Changing a nanobody against an indolepyruvate:ferredoxin oxidoreductase subunit

A loop phenylalanine is the lone aromatic residue at this site on the beta subunit of a bacterial indolepyruvate:ferredoxin oxidoreductase. The binder is a nanobody, numbered sequentially rather than by an antibody scheme. Every structure and every effect on binding here comes from computation, not experiment.

Target: MTGGEQLIISGVGGQGILFVTRILAETAIRNGMPVMTSETHGMAQRGGVVISHLKAGEFSSPLVRPGRADGLLAMKEENIALHRHFLRPGGWIVANASRVPAGLEGHLVHVIDADALALEIGSPQAVNLILLGFALARLTDAGLFCSTHQVIATIERRLGEKGALRAASLKALRLGMERAEA

Starting nanobody: QVQLVESGGGSVQAGGSLRLSCAASGYTDNLNRMGWFRQAPGKEREGVAALLTGDGKTYYADSVKGRFTVSLDNAKNTVYLQMNSLKPEDTALYYCAASGWPRGDLLSRGYYGYWGQGTQVTVSA

Folding the sequences together gives this model.
């Protein structure tokens, strides 16, 4: 019909939810995809729940309505229970978790222990991009509106003169992508 | 930024032909689809014909198959819509559209973020 994809990106303050959201939104803009984003915070900005709504396509409002999201990108396992009500039937979940939680029948669920991987590379702030890289590679043509190459190009452009941050960001993204094959 | 400029619209009698052109300029390297949409008065904008810029594969709405042909001149970054055997039902404002969206139905308008201003096609009975 009209096309488009609706995403929920959730976690807690300090996990770089806004950075992931901005990378995805900039990817959409650079590639001629209509996009709207909005975010909400819990009462405490640090440590409180953060949720980003991202709509790619022709939409009239920025907030994803319950039951309409095509996917949930959850930076903590606990955010699945908090925000799964946004998902449409058959929507996907990609989450930072050590194992698939019970009770998610009817959804396509992929998990990666991004906390463990971030510790392994000595970068606790890498969780967000590890998870994004995993989602891009695992979902392939099924779930995310953008491709791996489009996201990489966006990171390179946005962080061009910030070589160390750019290298660390791409390393985290690639680590997630590599684990999607396991 | 991509700018799309349509031309070639006009009035014809039923059974006639028109050729629409859409010139793309700006950062066109990021585009992987281009196509034509139309909107008749009181109706929703609908996909008509589109192509993938990489391999040239084309897609058509059932209502225009066999009558309309979409094509691309890569050298000029220009997409064409050849419209033959026109019917009064083809009367609409025709829009060129483009995007870099990697997947999704080529005739669904939500996968397109770059749009032209439209060119009017009027087919008299």
């Amino acid at each position: 019909m009209t096309g488009g994809e609706q995403l929920i990106i959730s976690g807690v303050g300090g996990q770089g939810i806004l950075f992931v959201t901005r990378i995805l939104a900039e990817t959409a803009i650079r590639n001629g995809m209509p996009v709207m984003t909005s975010e909400t915070h819990g009462m405490a900005q640090r440590g409180g729940v953060v949720i980003s709504h991202l709509k790619a396509g022709e939409f009239s409002s920025p907030l994803v309505r319950p039951g309409r999201a095509d996917g949930l990108l959850a930076m903590k396992e606990e955010n699945i229970a908090l925000h799964r009500h946004f998902l449409r039937p058959g929507g996907w979940i990609v989450a930072n978790a050590s194992r698939v939680p019970a009770g998610l029948e009817g959804h396509l669920v992929h998990v990666i222990d991004a906390d463990a991987l971030a510790l392994e590379i000595g970068s606790p702030q890498a969780v967000n991009l590890i998870l994004l890289g995993f989602a891009l590679a695992r979902l392939t043509d099924a779930g995310l509106f953008c491709s791996t190459h489009q996201v990489i190009a966006t990171i390179e452009r946005r962080l061009g003169e910030k070589g160390a941050l750019r290298a660390a960001s791409l390393k985290a993204l690639r680590l997630g992508m590599e684990r999607a094959e396991a | 930024q991509v700018q799309l400029v349509e031309s070639g619209g006009g009035s014809v009698q039923a059974g006639g032909s028109l050729r629409l052109s859409c010139a793309a300029s700006g950062y066109t390297d990021n585009l992987n689809r281009m196509g034509w949409f139309r909107q008749a008065p009181g109706k929703e904008r609908e996909g008509v014909a589109a192509l993938l810029t990489g391999d040239g594969k084309t897609y058509y709405a059932d209502s225009v198959k066999g009558r309309f042909t979409v094509s691309l001149d890569n050298a000029k970054n220009t997409v064409y819509l050849q419209m033959n055997s026109l019917k009064p039902e083809d009367t609409a404002l025709y829009y060129c559209a483009a995007s870099g969206w990697p997947r999704g139905d080529l005739l669904s308008r939500g996968y397109y973020g770059y749009w032209g201003q439209g060119t009017q096609v009027t087919v008299s009975a």

The nanobody begins with W101 and P102 of its CDR3 loop against that phenylalanine, F145. Later CDR3 residues meet the target's N-terminus and its G32. Each trial changes the parent sequence, meaning the best design so far.

Trial 1. Swapping in P102->Q is predicted to leave a weaker binder. The CDR3 proline rests against target F145 and C146. Glutamine keeps both, reaches S147 and adds a backbone hydrogen bond to F145, while binder N30 gains bonds too. However, binder R103 loses its bond to target L144, and R109 loosens against T2 and E58. Proline's rigid ring may hold the loop in shape, and it stays.

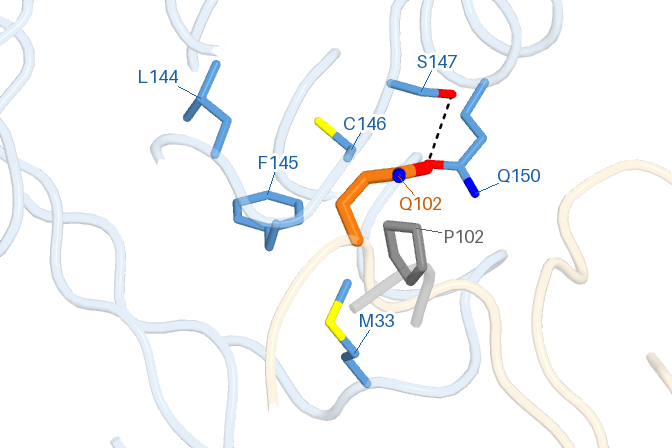
P102->Q near target F145, C146 and S147, with the old side chain gray, the new one orange and target residues blue. Throughout, dashed lines are the polar contacts of just the one model drawn; the discussion ignores those that don't recur across predictions.

Trial 2. G110->A is worth a look, because it greatly impairs predicted binding. This CDR3 glycine makes a backbone hydrogen bond with target T2. With just one added methyl group, the nanobody has no reliable modelled placement, suggesting tight space or a backbone shape that favors glycine.

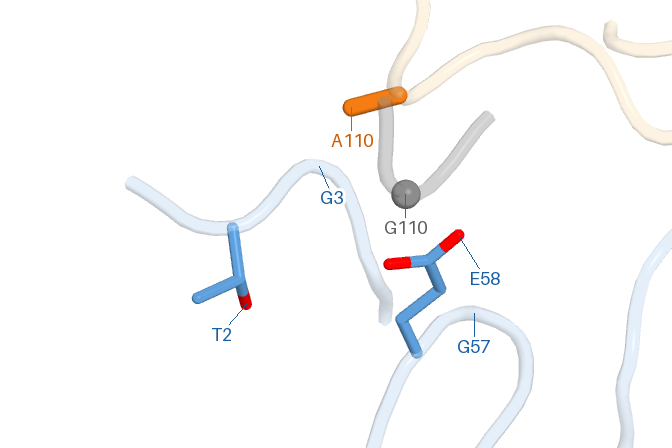
G110->A beside target T2, G3 and E58.

Trial 3. Carrying Y114->M, the nanobody is predicted to bind more strongly than the parent sequence. Both side chains lie against target G32, late in CDR3. Binder S99 gains a hydrogen bond to the G32 backbone, while R103 loses touch with target D141. Flexible methionine may let the loop settle more closely than a rigid ring does. The change is carried forward.

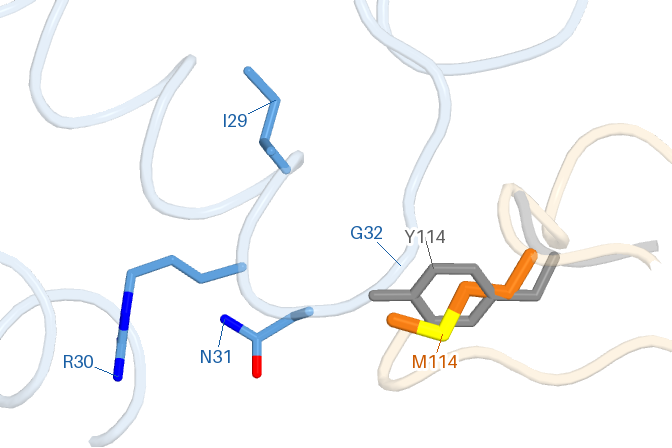
Y114->M near target N31 and G32.

Trial 4. With G113->S swapped in, expect a far weaker binder. The neighboring glycine bonds backbone to backbone with target G32, and the serine variant cannot be placed with confidence. Such a close approach may leave no room for a side chain.

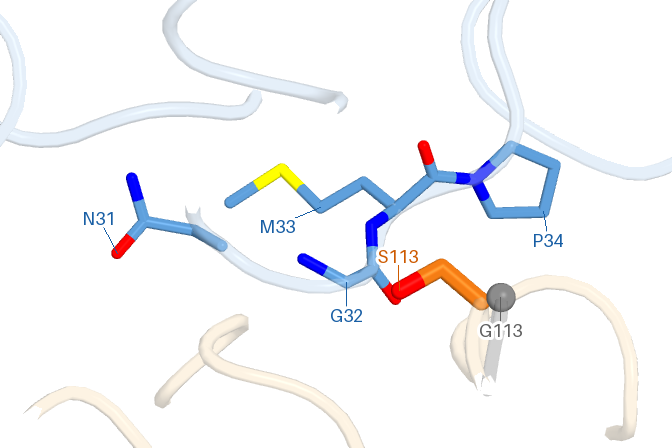
G113->S laid onto the parent's pose, near target G32, M33 and P34.

Trial 5. A98->T deserves a look, because it lowers predicted affinity. At the base of CDR3, alanine and threonine alike only graze target G32. Elsewhere, binder S99 loses its bond to G32 and N30 its contact with target N31. The larger side chain probably acts indirectly, by shifting the loops.

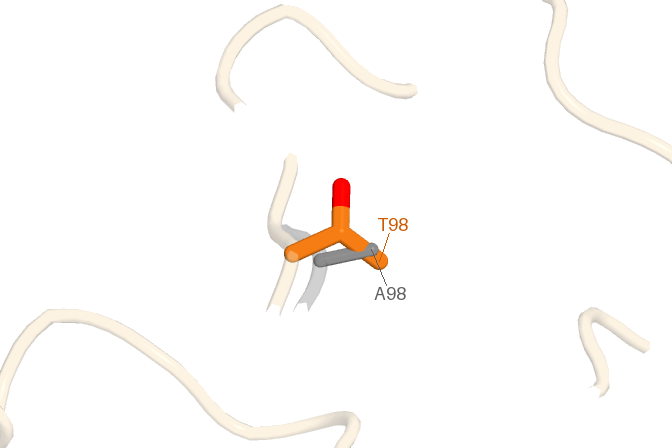
A98->T, with no target residue close enough to draw.

Trial 6. Carrying G113->N, the nanobody is expected to bind far more weakly than the parent sequence. Asparagine can often adopt glycine's unusual backbone angles, yet here no trustworthy complex emerges to replace the one bonded to target G32. Crowding is a plausible cause.

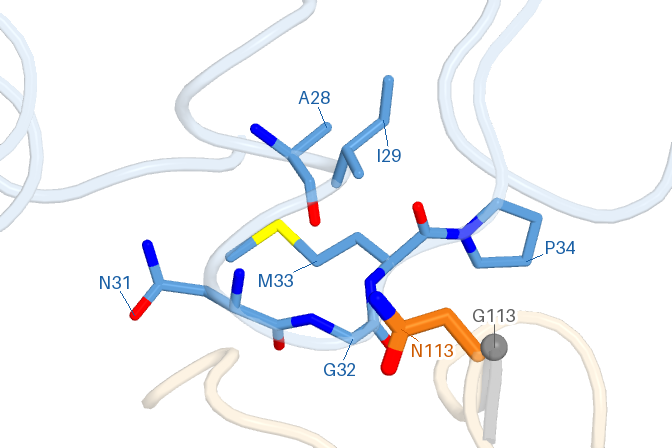
G113->N laid onto the parent's pose, near target N31, G32 and M33.

Trial 7. Swapping in S108->Q should leave a stronger binder, by prediction. In mid-CDR3, serine bonds to the backbone of target M1 and touches T2. Glutamine lies along T2 and G3 and bonds to the G3 backbone instead. Its longer polar side chain seems to suit this stretch of accessible backbone, and it joins the parent sequence.

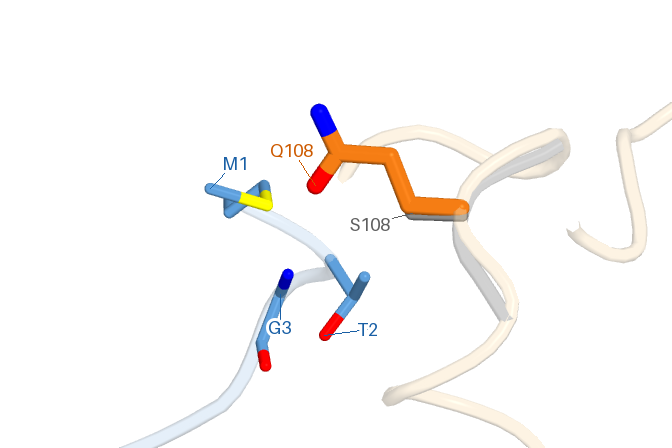
S108->Q beside target M1, T2 and G3.

Trial 8. G110->T merits a look, because modelled binding falls sharply. Where glycine bonds to target T2, threonine leaves the complex unresolved. Its branched side chain presumably meets the same obstacle as alanine's methyl group.

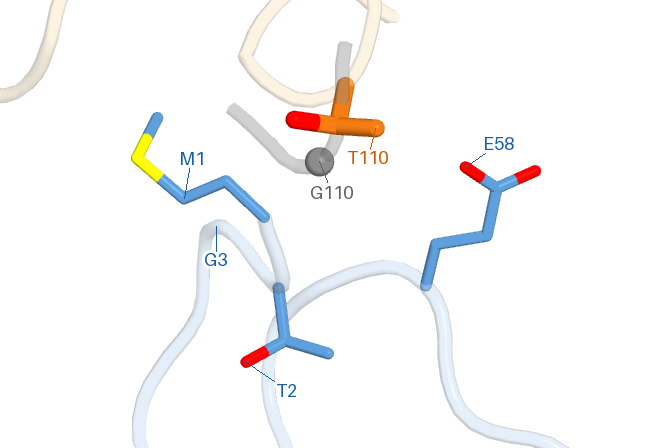
G110->T near target T2, G3 and E58.

Trial 9. Carrying A98->W, the nanobody is predicted to bind less well than the parent sequence. Despite its size, tryptophan only brushes target G32, as alanine does. Binder L31 gains contact with target N31, but Q108 loses its bond to G3. As with threonine, added bulk seems to disturb contacts elsewhere.

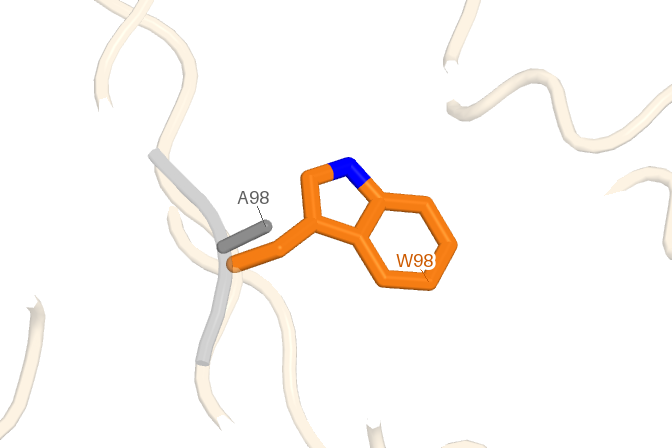
A98->W, with no target residue near enough to show.

Trial 10. Swapping in Y112->W gives a much weaker binder in the model. This CDR3 tyrosine scarcely meets target G32 and P34, yet the tryptophan variant has no dependable placement. Those faint contacts do not explain the loss, though tyrosine may support the loop's own fold.

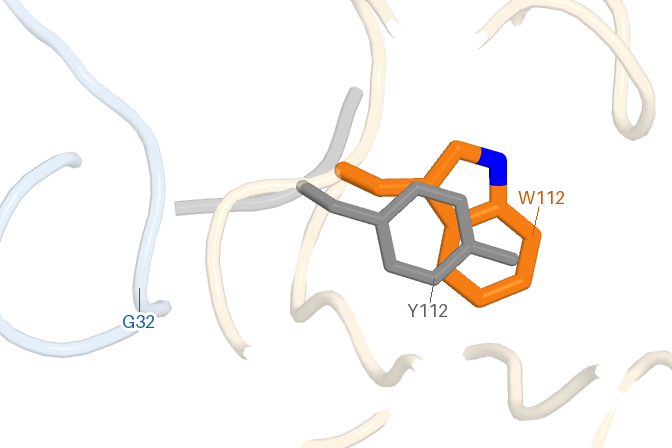
Y112->W near target G32.

Trial 11. Y111->P is worth examining, because it improves predicted binding. Proline lies against target G3 just as tyrosine does, so the aromatic ring appears dispensable. Binder R109 recovers a backbone bond with target T2, although Q108 loses its bond to G3 and W101 its contact with G57. Proline may stiffen CDR3 in a shape that fits the N-terminus. It is carried forward.

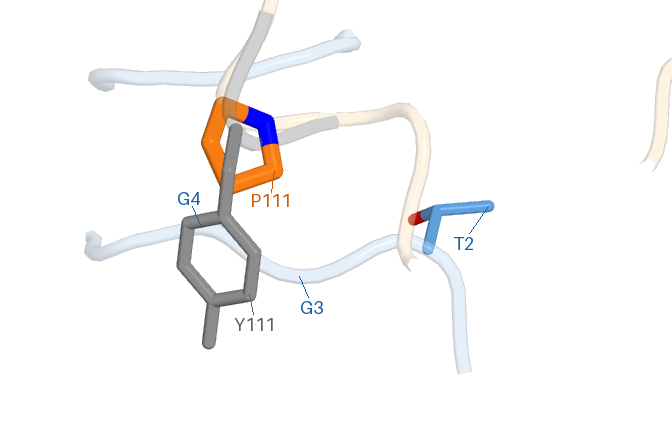
Y111->P beside target T2, G3 and G4.

Trial 12. Carrying G113->M, the nanobody has far lower predicted affinity than the parent sequence. Glycine's bond to target G32 again gives way to an uncertain complex. A flexible hydrophobic side chain fares like the polar ones, suggesting that having any side chain is the problem.

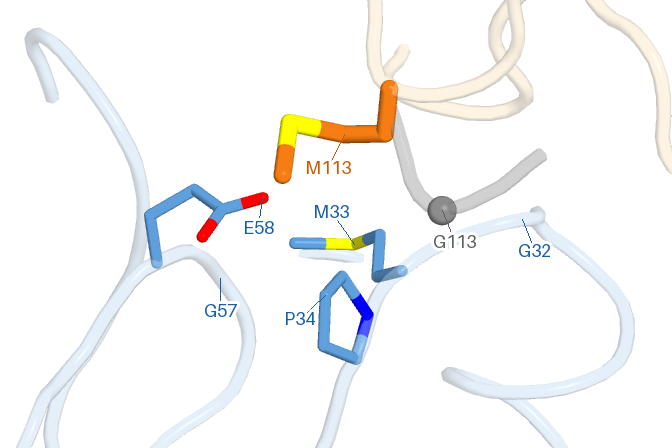
G113->M near target G32, M33 and P34.

Trial 13. Swapping in W101->F is expected to leave a far weaker binder. Tryptophan spans target G4, E5, M33, A56 and F145, and phenylalanine no longer reaches A56. Binder N30, S99 and G100 lose hydrogen bonds to target R30, G32 and Q150 respectively, and new contacts from N30, R103 and G110 do not compensate. The larger ring system probably fills this mostly nonpolar patch and seats its neighbors.

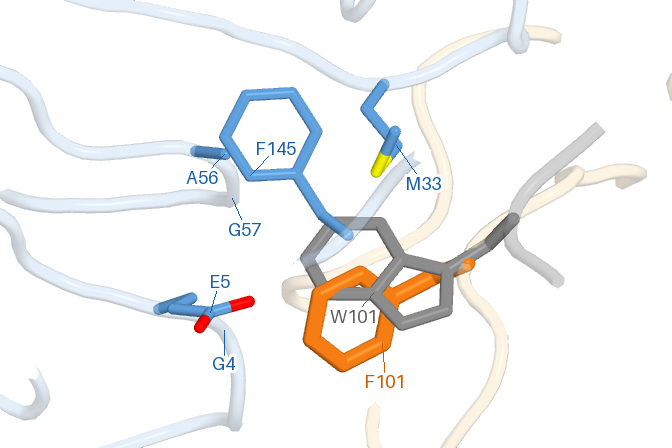
W101->F among target G4, E5, M33, A56 and F145.

Trial 14. N30->S is worth a look, because it leaves predicted binding about the same. In CDR1, either residue bonds to the backbone of target R30 and touches N31. A small hydrogen-bonding side chain appears sufficient, and the parent sequence keeps asparagine.

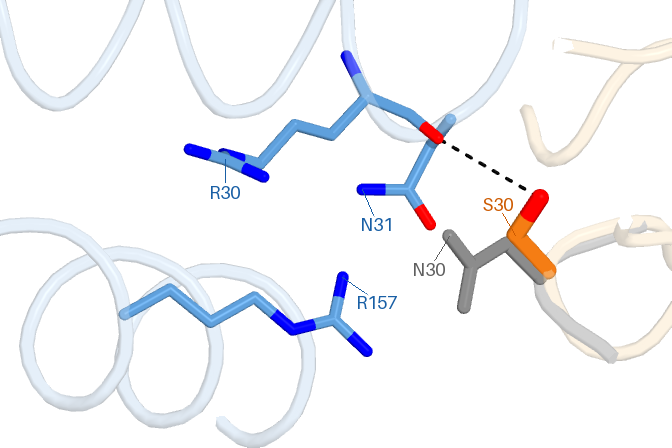
N30->S beside target R30 and N31.

Trial 15. Carrying G110->E, the nanobody is predicted to bind far more weakly than the parent sequence. The complex, in which glycine bonds to target T2, can no longer be modelled reliably. Repulsion from target E58 could contribute, but neutral alanine and threonine fare similarly, so space or backbone shape is the likelier cause.

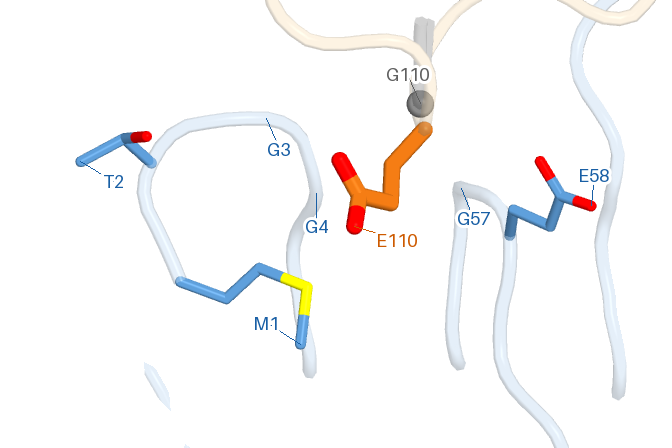
G110->E near target T2, G3 and E58.

The best design carries S108->Q/Y111->P/Y114->M. It is predicted to bind far better than the start, with a confidently modelled interface.

Final nanobody: QVQLVESGGGSVQAGGSLRLSCAASGYTDNLNRMGWFRQAPGKEREGVAALLTGDGKTYYADSVKGRFTVSLDNAKNTVYLQMNSLKPEDTALYYCAASGWPRGDLLQRGPYGMWGQGTQVTVSA

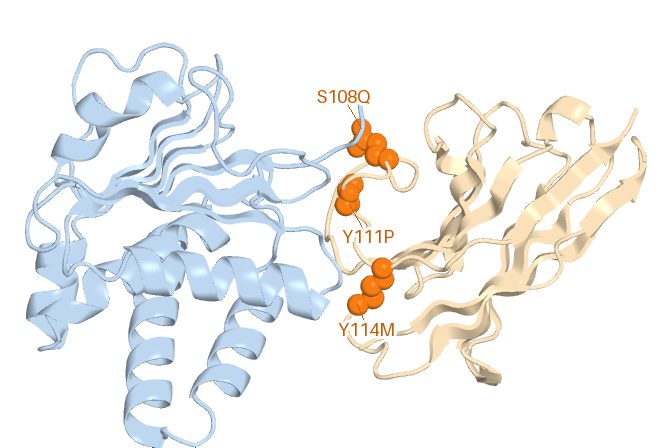
The whole final complex, with the target pale blue, the binder pale orange and side chains that differ from the start as orange spheres.

For this target, the predictions favor a CDR3 with a large aromatic anchor and close backbone pairing. Tryptophan at binder 101 covers the patch around target M33, A56 and F145, with proline at 102 beside it. Glycines at 110 and 113 bond to target T2 and G32. Glutamine at 108 and proline at 111 suit the target's N-terminus, and methionine at 114 suits G32. Binder 30 accepts asparagine or serine. The salt bridge from binder R109 to target E58 and the hydrogen bonds from S99, G100 and R103 complete the interface, though those positions remain untested. The predictions argue against side chains at 110 or 113, a smaller ring at 101, glutamine at 102, added bulk at 98 and tryptophan at 112.